# Designing a minibinder for Rheinheimera cellulose synthase

The target is cellulose synthase from Rheinheimera, possibly a single domain of it.

Target sequence: MIDMMLTERLNSGYFNSQHCSKQWRSFIQVFVEEIYQTAGDEDARAFLRHMGTRLAAMHPVPLYDSIEDLEKSMNLILSSMDWGWVKIEMHDLSLVFYHGAFPLPSYGKKEAEREALVFSALLEGLYHGWMVALGGNPEIAVRTQKAIPGQVFELVYAKLTRNY

Starting binder: GELLRDRGISLEEYLEILDDVPDDEDLSKEDRIHRKYVREGPVAVFSKEFRKFIIALFEDLLNNPEKAALFSEEMKDLMRDLIAMYKAAD

Modelled complex:
Amino acid sequence: MIDMMLTERLNSGYFNSQHCSKQWRSFIQVFVEEIYQTAGDEDARAFLRHMGTRLAAMHPVPLYDSIEDLEKSMNLILSSMDWGWVKIEMHDLSLVFYHGAFPLPSYGKKEAEREALVFSALLEGLYHGWMVALGGNPEIAVRTQKAIPGQVFELVYAKLTRNY
Amino acid sequence: GELLRDRGISLEEYLEILDDVPDDEDLSKEDRIHRKYVREGPVAVFSKEFRKFIIALFEDLLNNPEKAALFSEEMKDLMRDLIAMYKAAD
């Protein structure tokens, strides 16, 4: 029996290399570098998160009452942009967004690590904007828990804990 | 924890359970910054220098026909909206 996690990593790597067009690759690499060189990590990620919320407004999801229908709607939008796929897991106090096959222009090179941080912030904003549109409290952010090139990204929308 | 979506809770009810936000003094630094962004808008969390950098970058992209051709009309409209927002804040 083939390992589902290993198969997923191999598929994500393959799709990343196939879906990022050569036209966009050079521009995205320069854009990512310019933002991070000028702004530093915190400001760059915050800006990209804001861009993600704007993209969510441009690509609204309907008001669904089930996670299954929401997941299908999000996948139609992601597929239309060639941005891979999402699987949502619902836990007691959190939703986890598993995002696979996101195209990284520099996949296979060290620059892909920075690109994963860049695009995870963009996805944080995208999922946040979608959650707000569904009635979620805007003050609850979506946070990346894992953004490693070649692996499924993990983003979490969770009840805030008190910081004593 | 295990998935609980099928225990008779609608998405709306689930989101209400998550909707319990602490006061500023009990929030992490990251959550206080996010709250400021939500309550005061994106201009409030970016420095004037960073806003000027973004304006210059986007204007260069939009005013160069070869660079501008890499973006959809929707993305270019978003860039124009951000430029206008940041300029109005000055």

All structures and binding outcomes here are computed predictions, with no experiment behind them.

## The binder's N-terminus and helical contacts

Problem 1. How would L4R+R5A change the starting binder's engagement with the target?

Solution. It leaves predicted engagement about unchanged. Binder position 4 gives up packing on target D92, and position 5 loses its salt bridge to target E68 and its contact with M90. These contacts seem dispensable. The starting design remains the incumbent, the best so far and the basis of each trial until beaten.

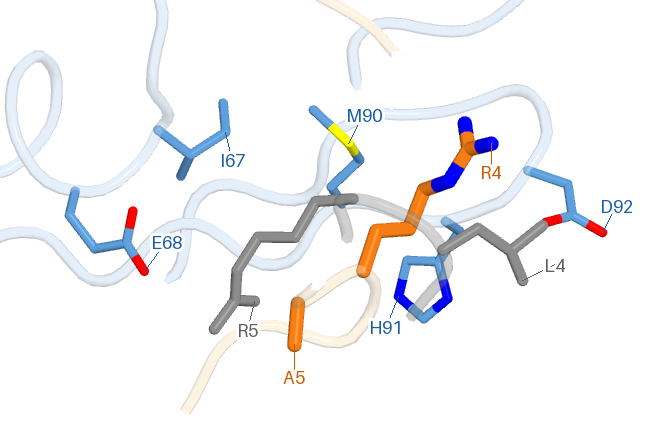
L4R+R5A near target E68, M90 and D92, with old side chains gray, new ones orange and target residues blue. Dashes in these pictures mark polar contacts in a single prediction; only those that persist from model to model count as bonds in the text.

Problem 2. In predicted binding, is L3I+V38T an improvement or a regression over the incumbent?

Solution. Neither; it performs on par. Binder I3 only grazes target E89 and M90, where leucine packed. In helix 3, binder T38, similar in size to valine, keeps target P138 but loses E139.

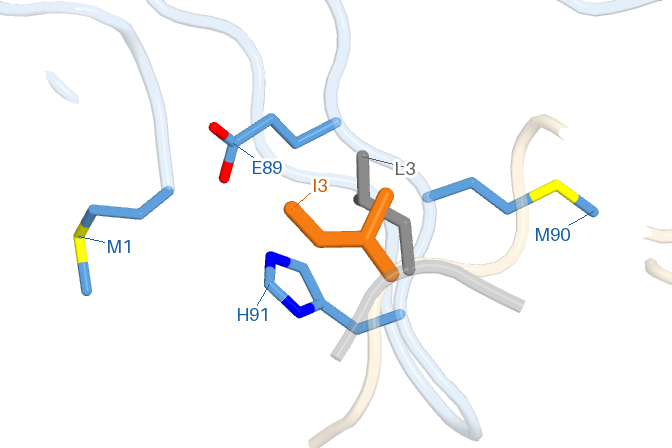
L3I beside target E89, M90 and H91.

Problem 3. Is F50L positive, negative or null for predicted affinity?

Solution. Null, most likely. In binder helix 4, leucine keeps target A39 and trades F47 for D43, which also gains a hydrogen bond from binder S47. The new contacts may offset the missing ring.

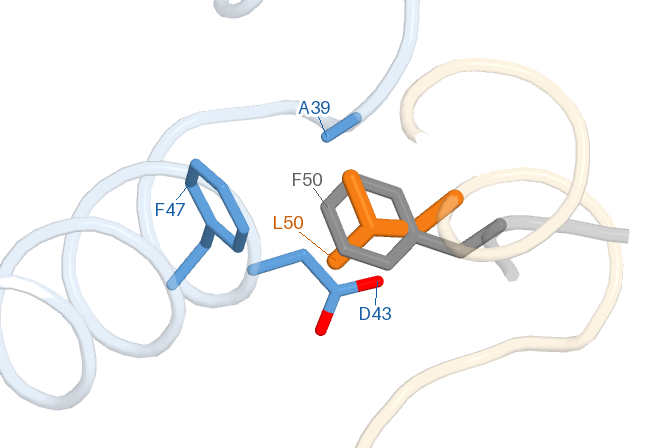
F50L among target A39, D43 and F47.

Problem 4. How would D23E+L78D change engagement?

Solution. Modelled engagement stays about level. Binder loop position 23 loses a marginal contact with target R162. In helix 6, binder D78 gives up target M51 and M58 but forms a salt bridge to R54, while binder D81 loses its own. The acid apparently takes over an existing charge pairing.

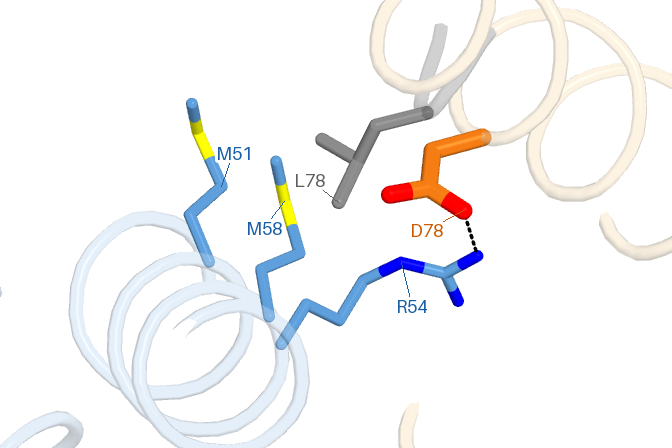
L78D facing target M51, R54 and M58.

Problem 5. Is E2R+P22L an improvement or a regression in expected binding?

Solution. Neither; it matches the incumbent. Binder position 2 skims the target with either charge. Binder loop residue L22 keeps proline's contacts with target L160 and R162 and adds T161, but binder V21 loses target L160, perhaps cancelling any gain.

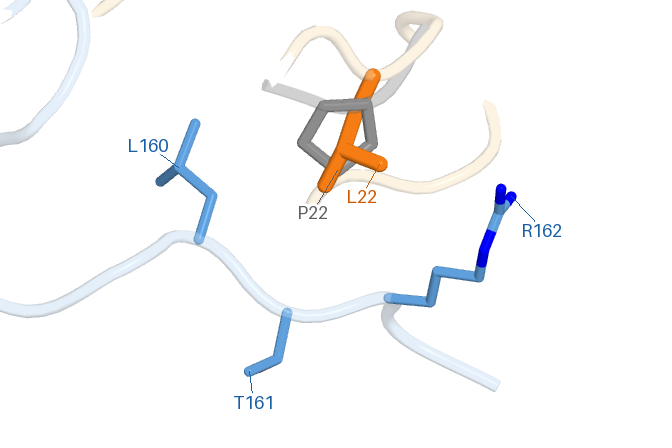
P22L alongside target L160, T161 and R162.

Problem 6. Does E2F+L15M rate as positive, negative or null for predicted affinity?

Solution. Probably null. Binder position 2, previously marginal, makes backbone hydrogen bonds with target H91 and D92. In helix 2, binder position 15 moves from target L134, G135 and G136 to M131 and Y157, plausibly exchanging one nonpolar fit for another.

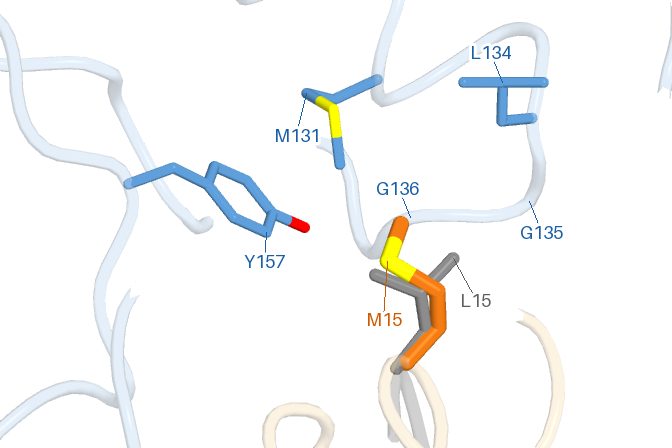
L15M with target M131, L134, G135, G136 and Y157.

Problem 7. How would F50T change engagement?

Solution. Predicted engagement is essentially unchanged. Binder T50 leaves target A39 and F47 and hydrogen-bonds to D43, as does binder S47. With an acid beside the nonpolar patch, this site seems to accept a small polar side chain too.

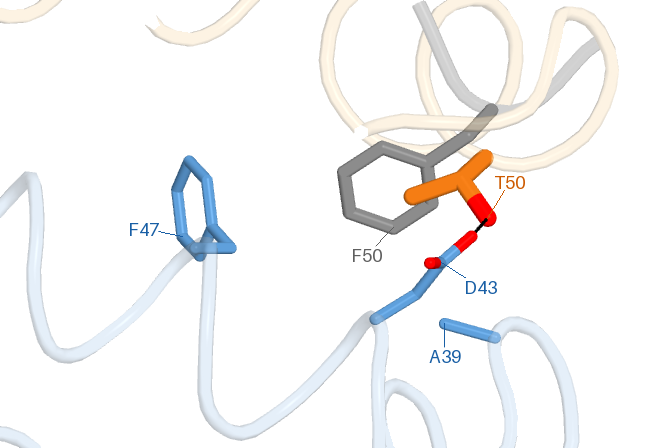
F50T near target A39, D43 and F47.

Problem 8. Is L3I alone an improvement or a regression in modelled binding?

Solution. Neither; it performs on par. Binder position 3 packs against target H91 instead of E89 and M90. Binder E2 gains a backbone hydrogen bond to target D92, although the nearness of their negative charges may offset it.

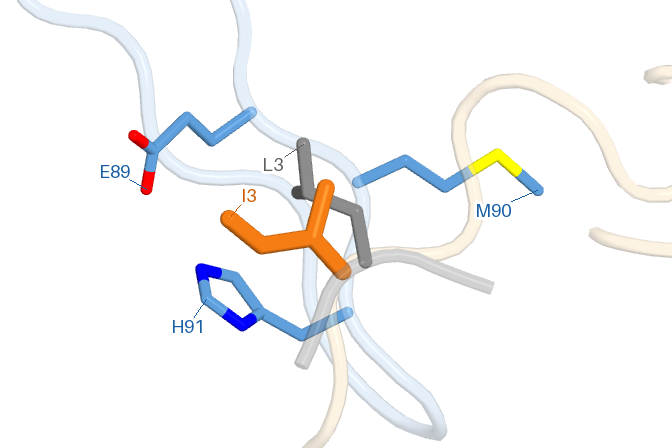
L3I with target E89, M90 and H91.

Problem 9. Is E2R+F50L positive, negative or null for expected affinity?

Solution. Null, most likely. Binder R2 bonds to target D92 through its backbone, which requires no positive charge. Binder L50 keeps target A39 and exchanges F47 for I35 and D43. The starting design is still the incumbent.

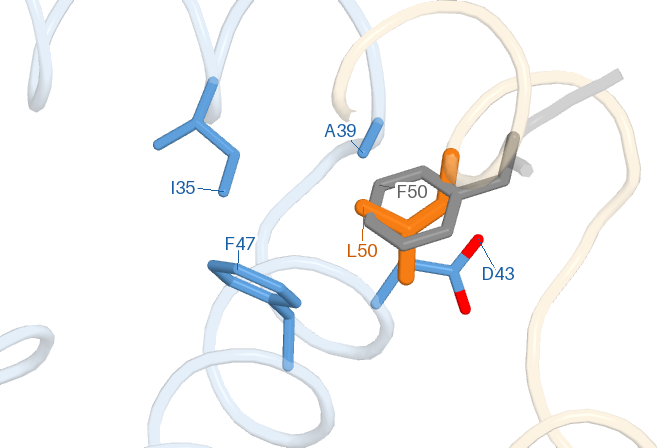
F50L among target I35, A39, D43 and F47.

## Helices 3 to 6 and the neighbouring loop

Problem 10. How would V38K change engagement?

Solution. It strengthens predicted engagement. The binder's valine rested against target P138 and E139. Lysine keeps P138 and reaches target H128, packing against it and forming a hydrogen bond. A long chain with a polar tip probably supplies reach that threonine lacked. Contacts also shift elsewhere, with binder Y37 leaving target H50 for D43 and A46. V38K is carried forward in the new incumbent.

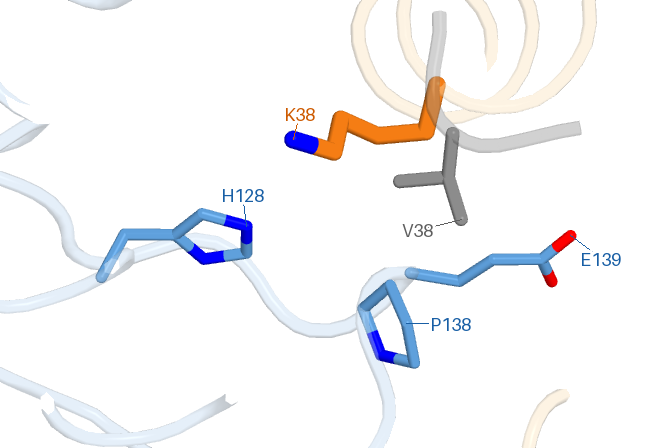
V38K beside target H128, P138 and E139.

Problem 11. In predicted binding, is D77R+Y86I an improvement or a regression?

Solution. A large regression. In helix 6, binder D77 only brushed target M58, while binder Y86 lay against target F47 and H50. Neither replacement holds a steady contact, and the binder shifts on the target. Lost aromatic packing is a plausible cause, but the charge reversal may contribute.

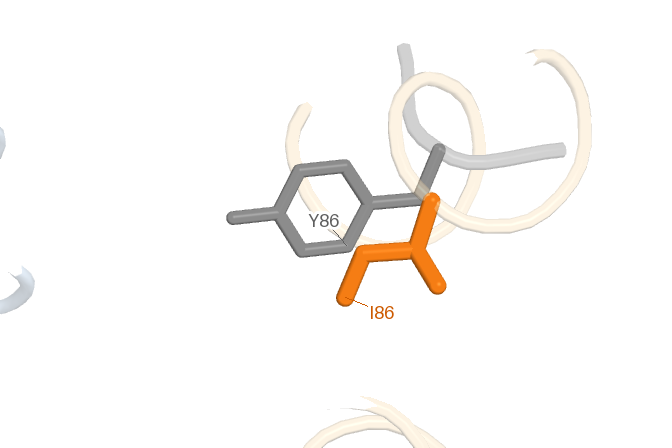
Y86I with the old binder laid onto the new pose, and no target residue near enough to draw.

Problem 12. Is V21L+E30S positive, negative or null for predicted affinity?

Solution. Strongly negative, most likely. In the incumbent, binder loop residue V21 touches target L160, and the backbone of binder E30 hydrogen-bonds to target R143. The variant cannot be placed reliably on the target, so its contacts offer no explanation.

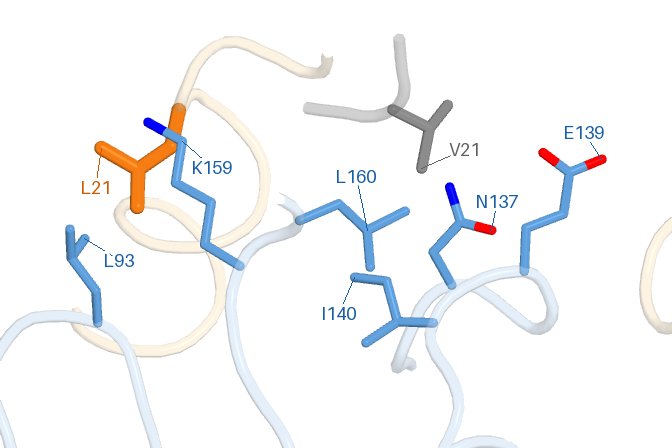
V21L overlaid on the incumbent's pose, near target I140, K159 and L160.

Problem 13. How would Y37N+F53L change engagement?

Solution. It greatly weakens modelled engagement, leaving no dependable binding arrangement. Binder Y37 had hydrogen-bonded to target D43 and touched A46, while binder F53 in helix 4 covered target E34, I35 and T38. Smaller side chains may fail to span these surfaces, though either substitution could be responsible.

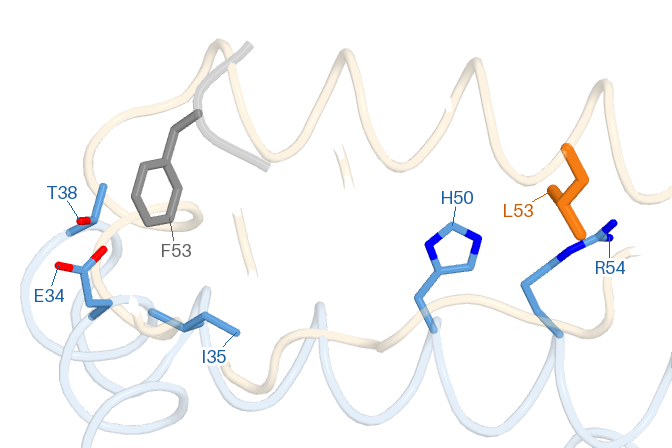
F53L overlaid on the incumbent's pose, near target E34, I35 and T38.

Problem 14. Is Y37K+L61I an improvement or a regression in expected binding?

Solution. A severe regression, and the variant's placement is uncertain. Lysine removes the binder ring beside target A46. Isoleucine branches closer to the backbone than leucine, which could disturb helix 4 where binder L61 met target F27 and F31. Their effects cannot be separated.

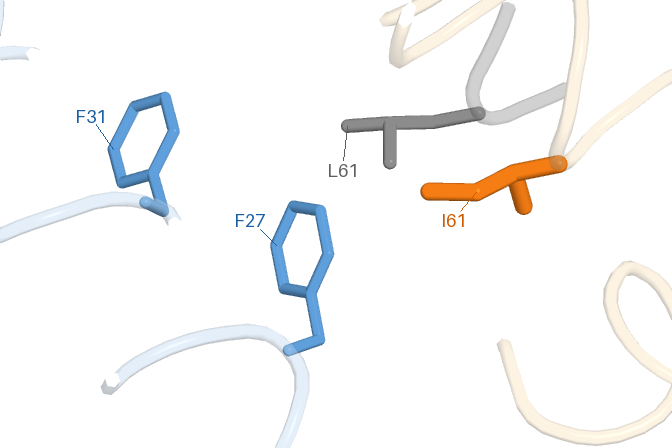
L61I beside target F27 and F31.

## Around target H50 and R54

Problem 15. Does E2R+L82E rate as positive, negative or null for predicted affinity?

Solution. Positive, most likely. Binder position 2 loses its faint target contacts. In helix 6, binder L82 touched target M51, whereas glutamate hydrogen-bonds to target H50 and forms a salt bridge with R54. Binder Y37 also regains target H50. An acid plausibly suits this polar, basic patch, and earlier variants containing E2R were neutral, but no trial isolates L82E. Both substitutions join V38K in the incumbent.

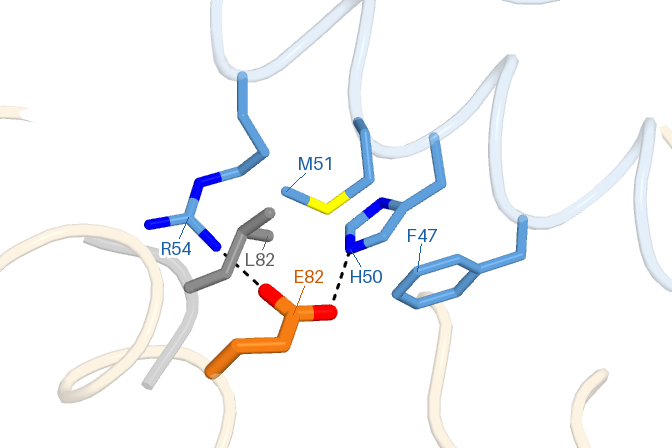
L82E facing target F47, H50, M51 and R54.

Problem 16. How would Y37L+F46K change engagement?

Solution. It sharply weakens predicted engagement, and no credible complex emerges. Leucine cannot reproduce binder Y37's hydrogen bonds to target H50 and T53. Lysine puts a charge where binder loop residue F46 nestled against target A46, F47 and H50. Either change could explain the loss.

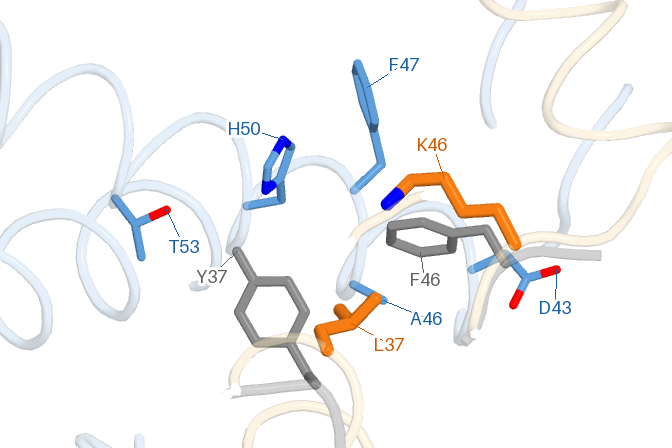
Y37L+F46K near target A46, F47, H50 and T53.

Problem 17. Is L78I an improvement or a regression in modelled binding?

Solution. Neither; it performs on par. Like leucine, binder I78 contacts target M51, R54 and M58, suggesting that either shape fits. The incumbent keeps L78.

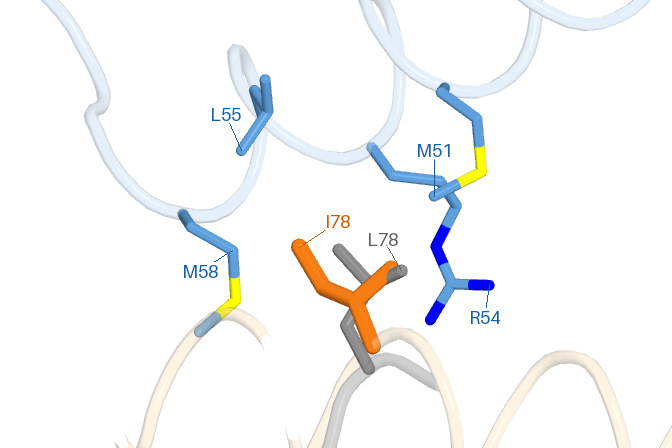
L78I against target M51, R54, L55 and M58.

## Helix 2 and the patch around target L134

Problem 18. Is L15A positive, negative or null for predicted affinity?

Solution. Strongly negative, most likely. Binder L15 covered target L134, G135 and G136, but alanine reaches only G136. Nearby, binder L18 and V21 lose target K159 and L160, respectively. Since the methionine variant was tolerated, the site probably needs nonpolar bulk more than leucine's exact shape.

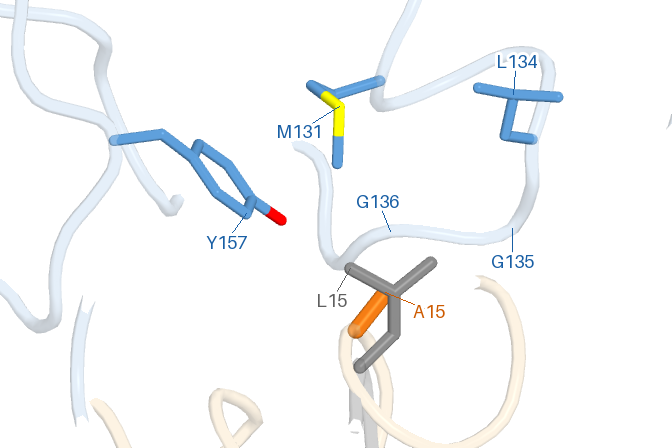
L15A with target M131, L134, G135, G136 and Y157.

## The whole interface

The best design carries E2R+V38K+L82E and is predicted to bind far better than the start.

Final binder: GRLLRDRGISLEEYLEILDDVPDDEDLSKEDRIHRKYKREGPVAVFSKEFRKFIIALFEDLLNNPEKAALFSEEMKDLMRDEIAMYKAAD

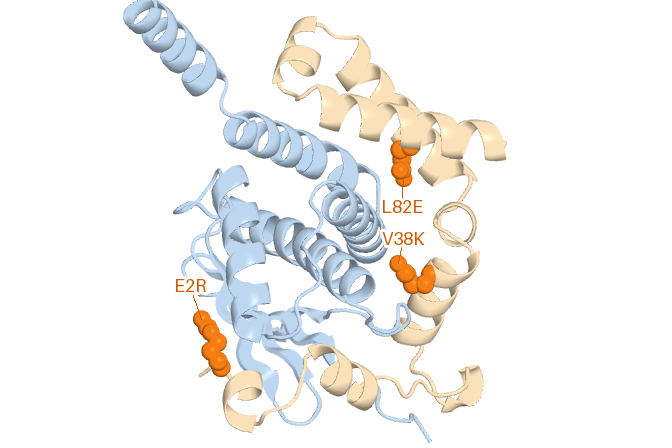
The final complex, with the target pale blue, the binder pale orange and side chains that differ from the start as orange spheres.

The predictions favor a sizeable nonpolar side chain at binder position 15, beside target L134, and lysine at binder position 38, reaching target H128. Single substitutions support both. They also favor glutamate at binder position 82, facing target H50 and R54, although that evidence comes paired with E2R.

Binder aromatics Y37, F46, F53 and Y86 cover the target surface from E34 to T53 and appear worth keeping, as do binder V21, E30, L61 and D77. Each was replaced only within a pair that fared far worse, so their individual importance is uncertain. Binder positions 2 to 5, 22, 23, 50 and 78 tolerate the substitutions tried.

Overall, the predictions favor adding polar side chains that reach matching target groups, while avoiding a very small residue at binder position 15 and the loss of the rings at 37, 46, 53 and 86.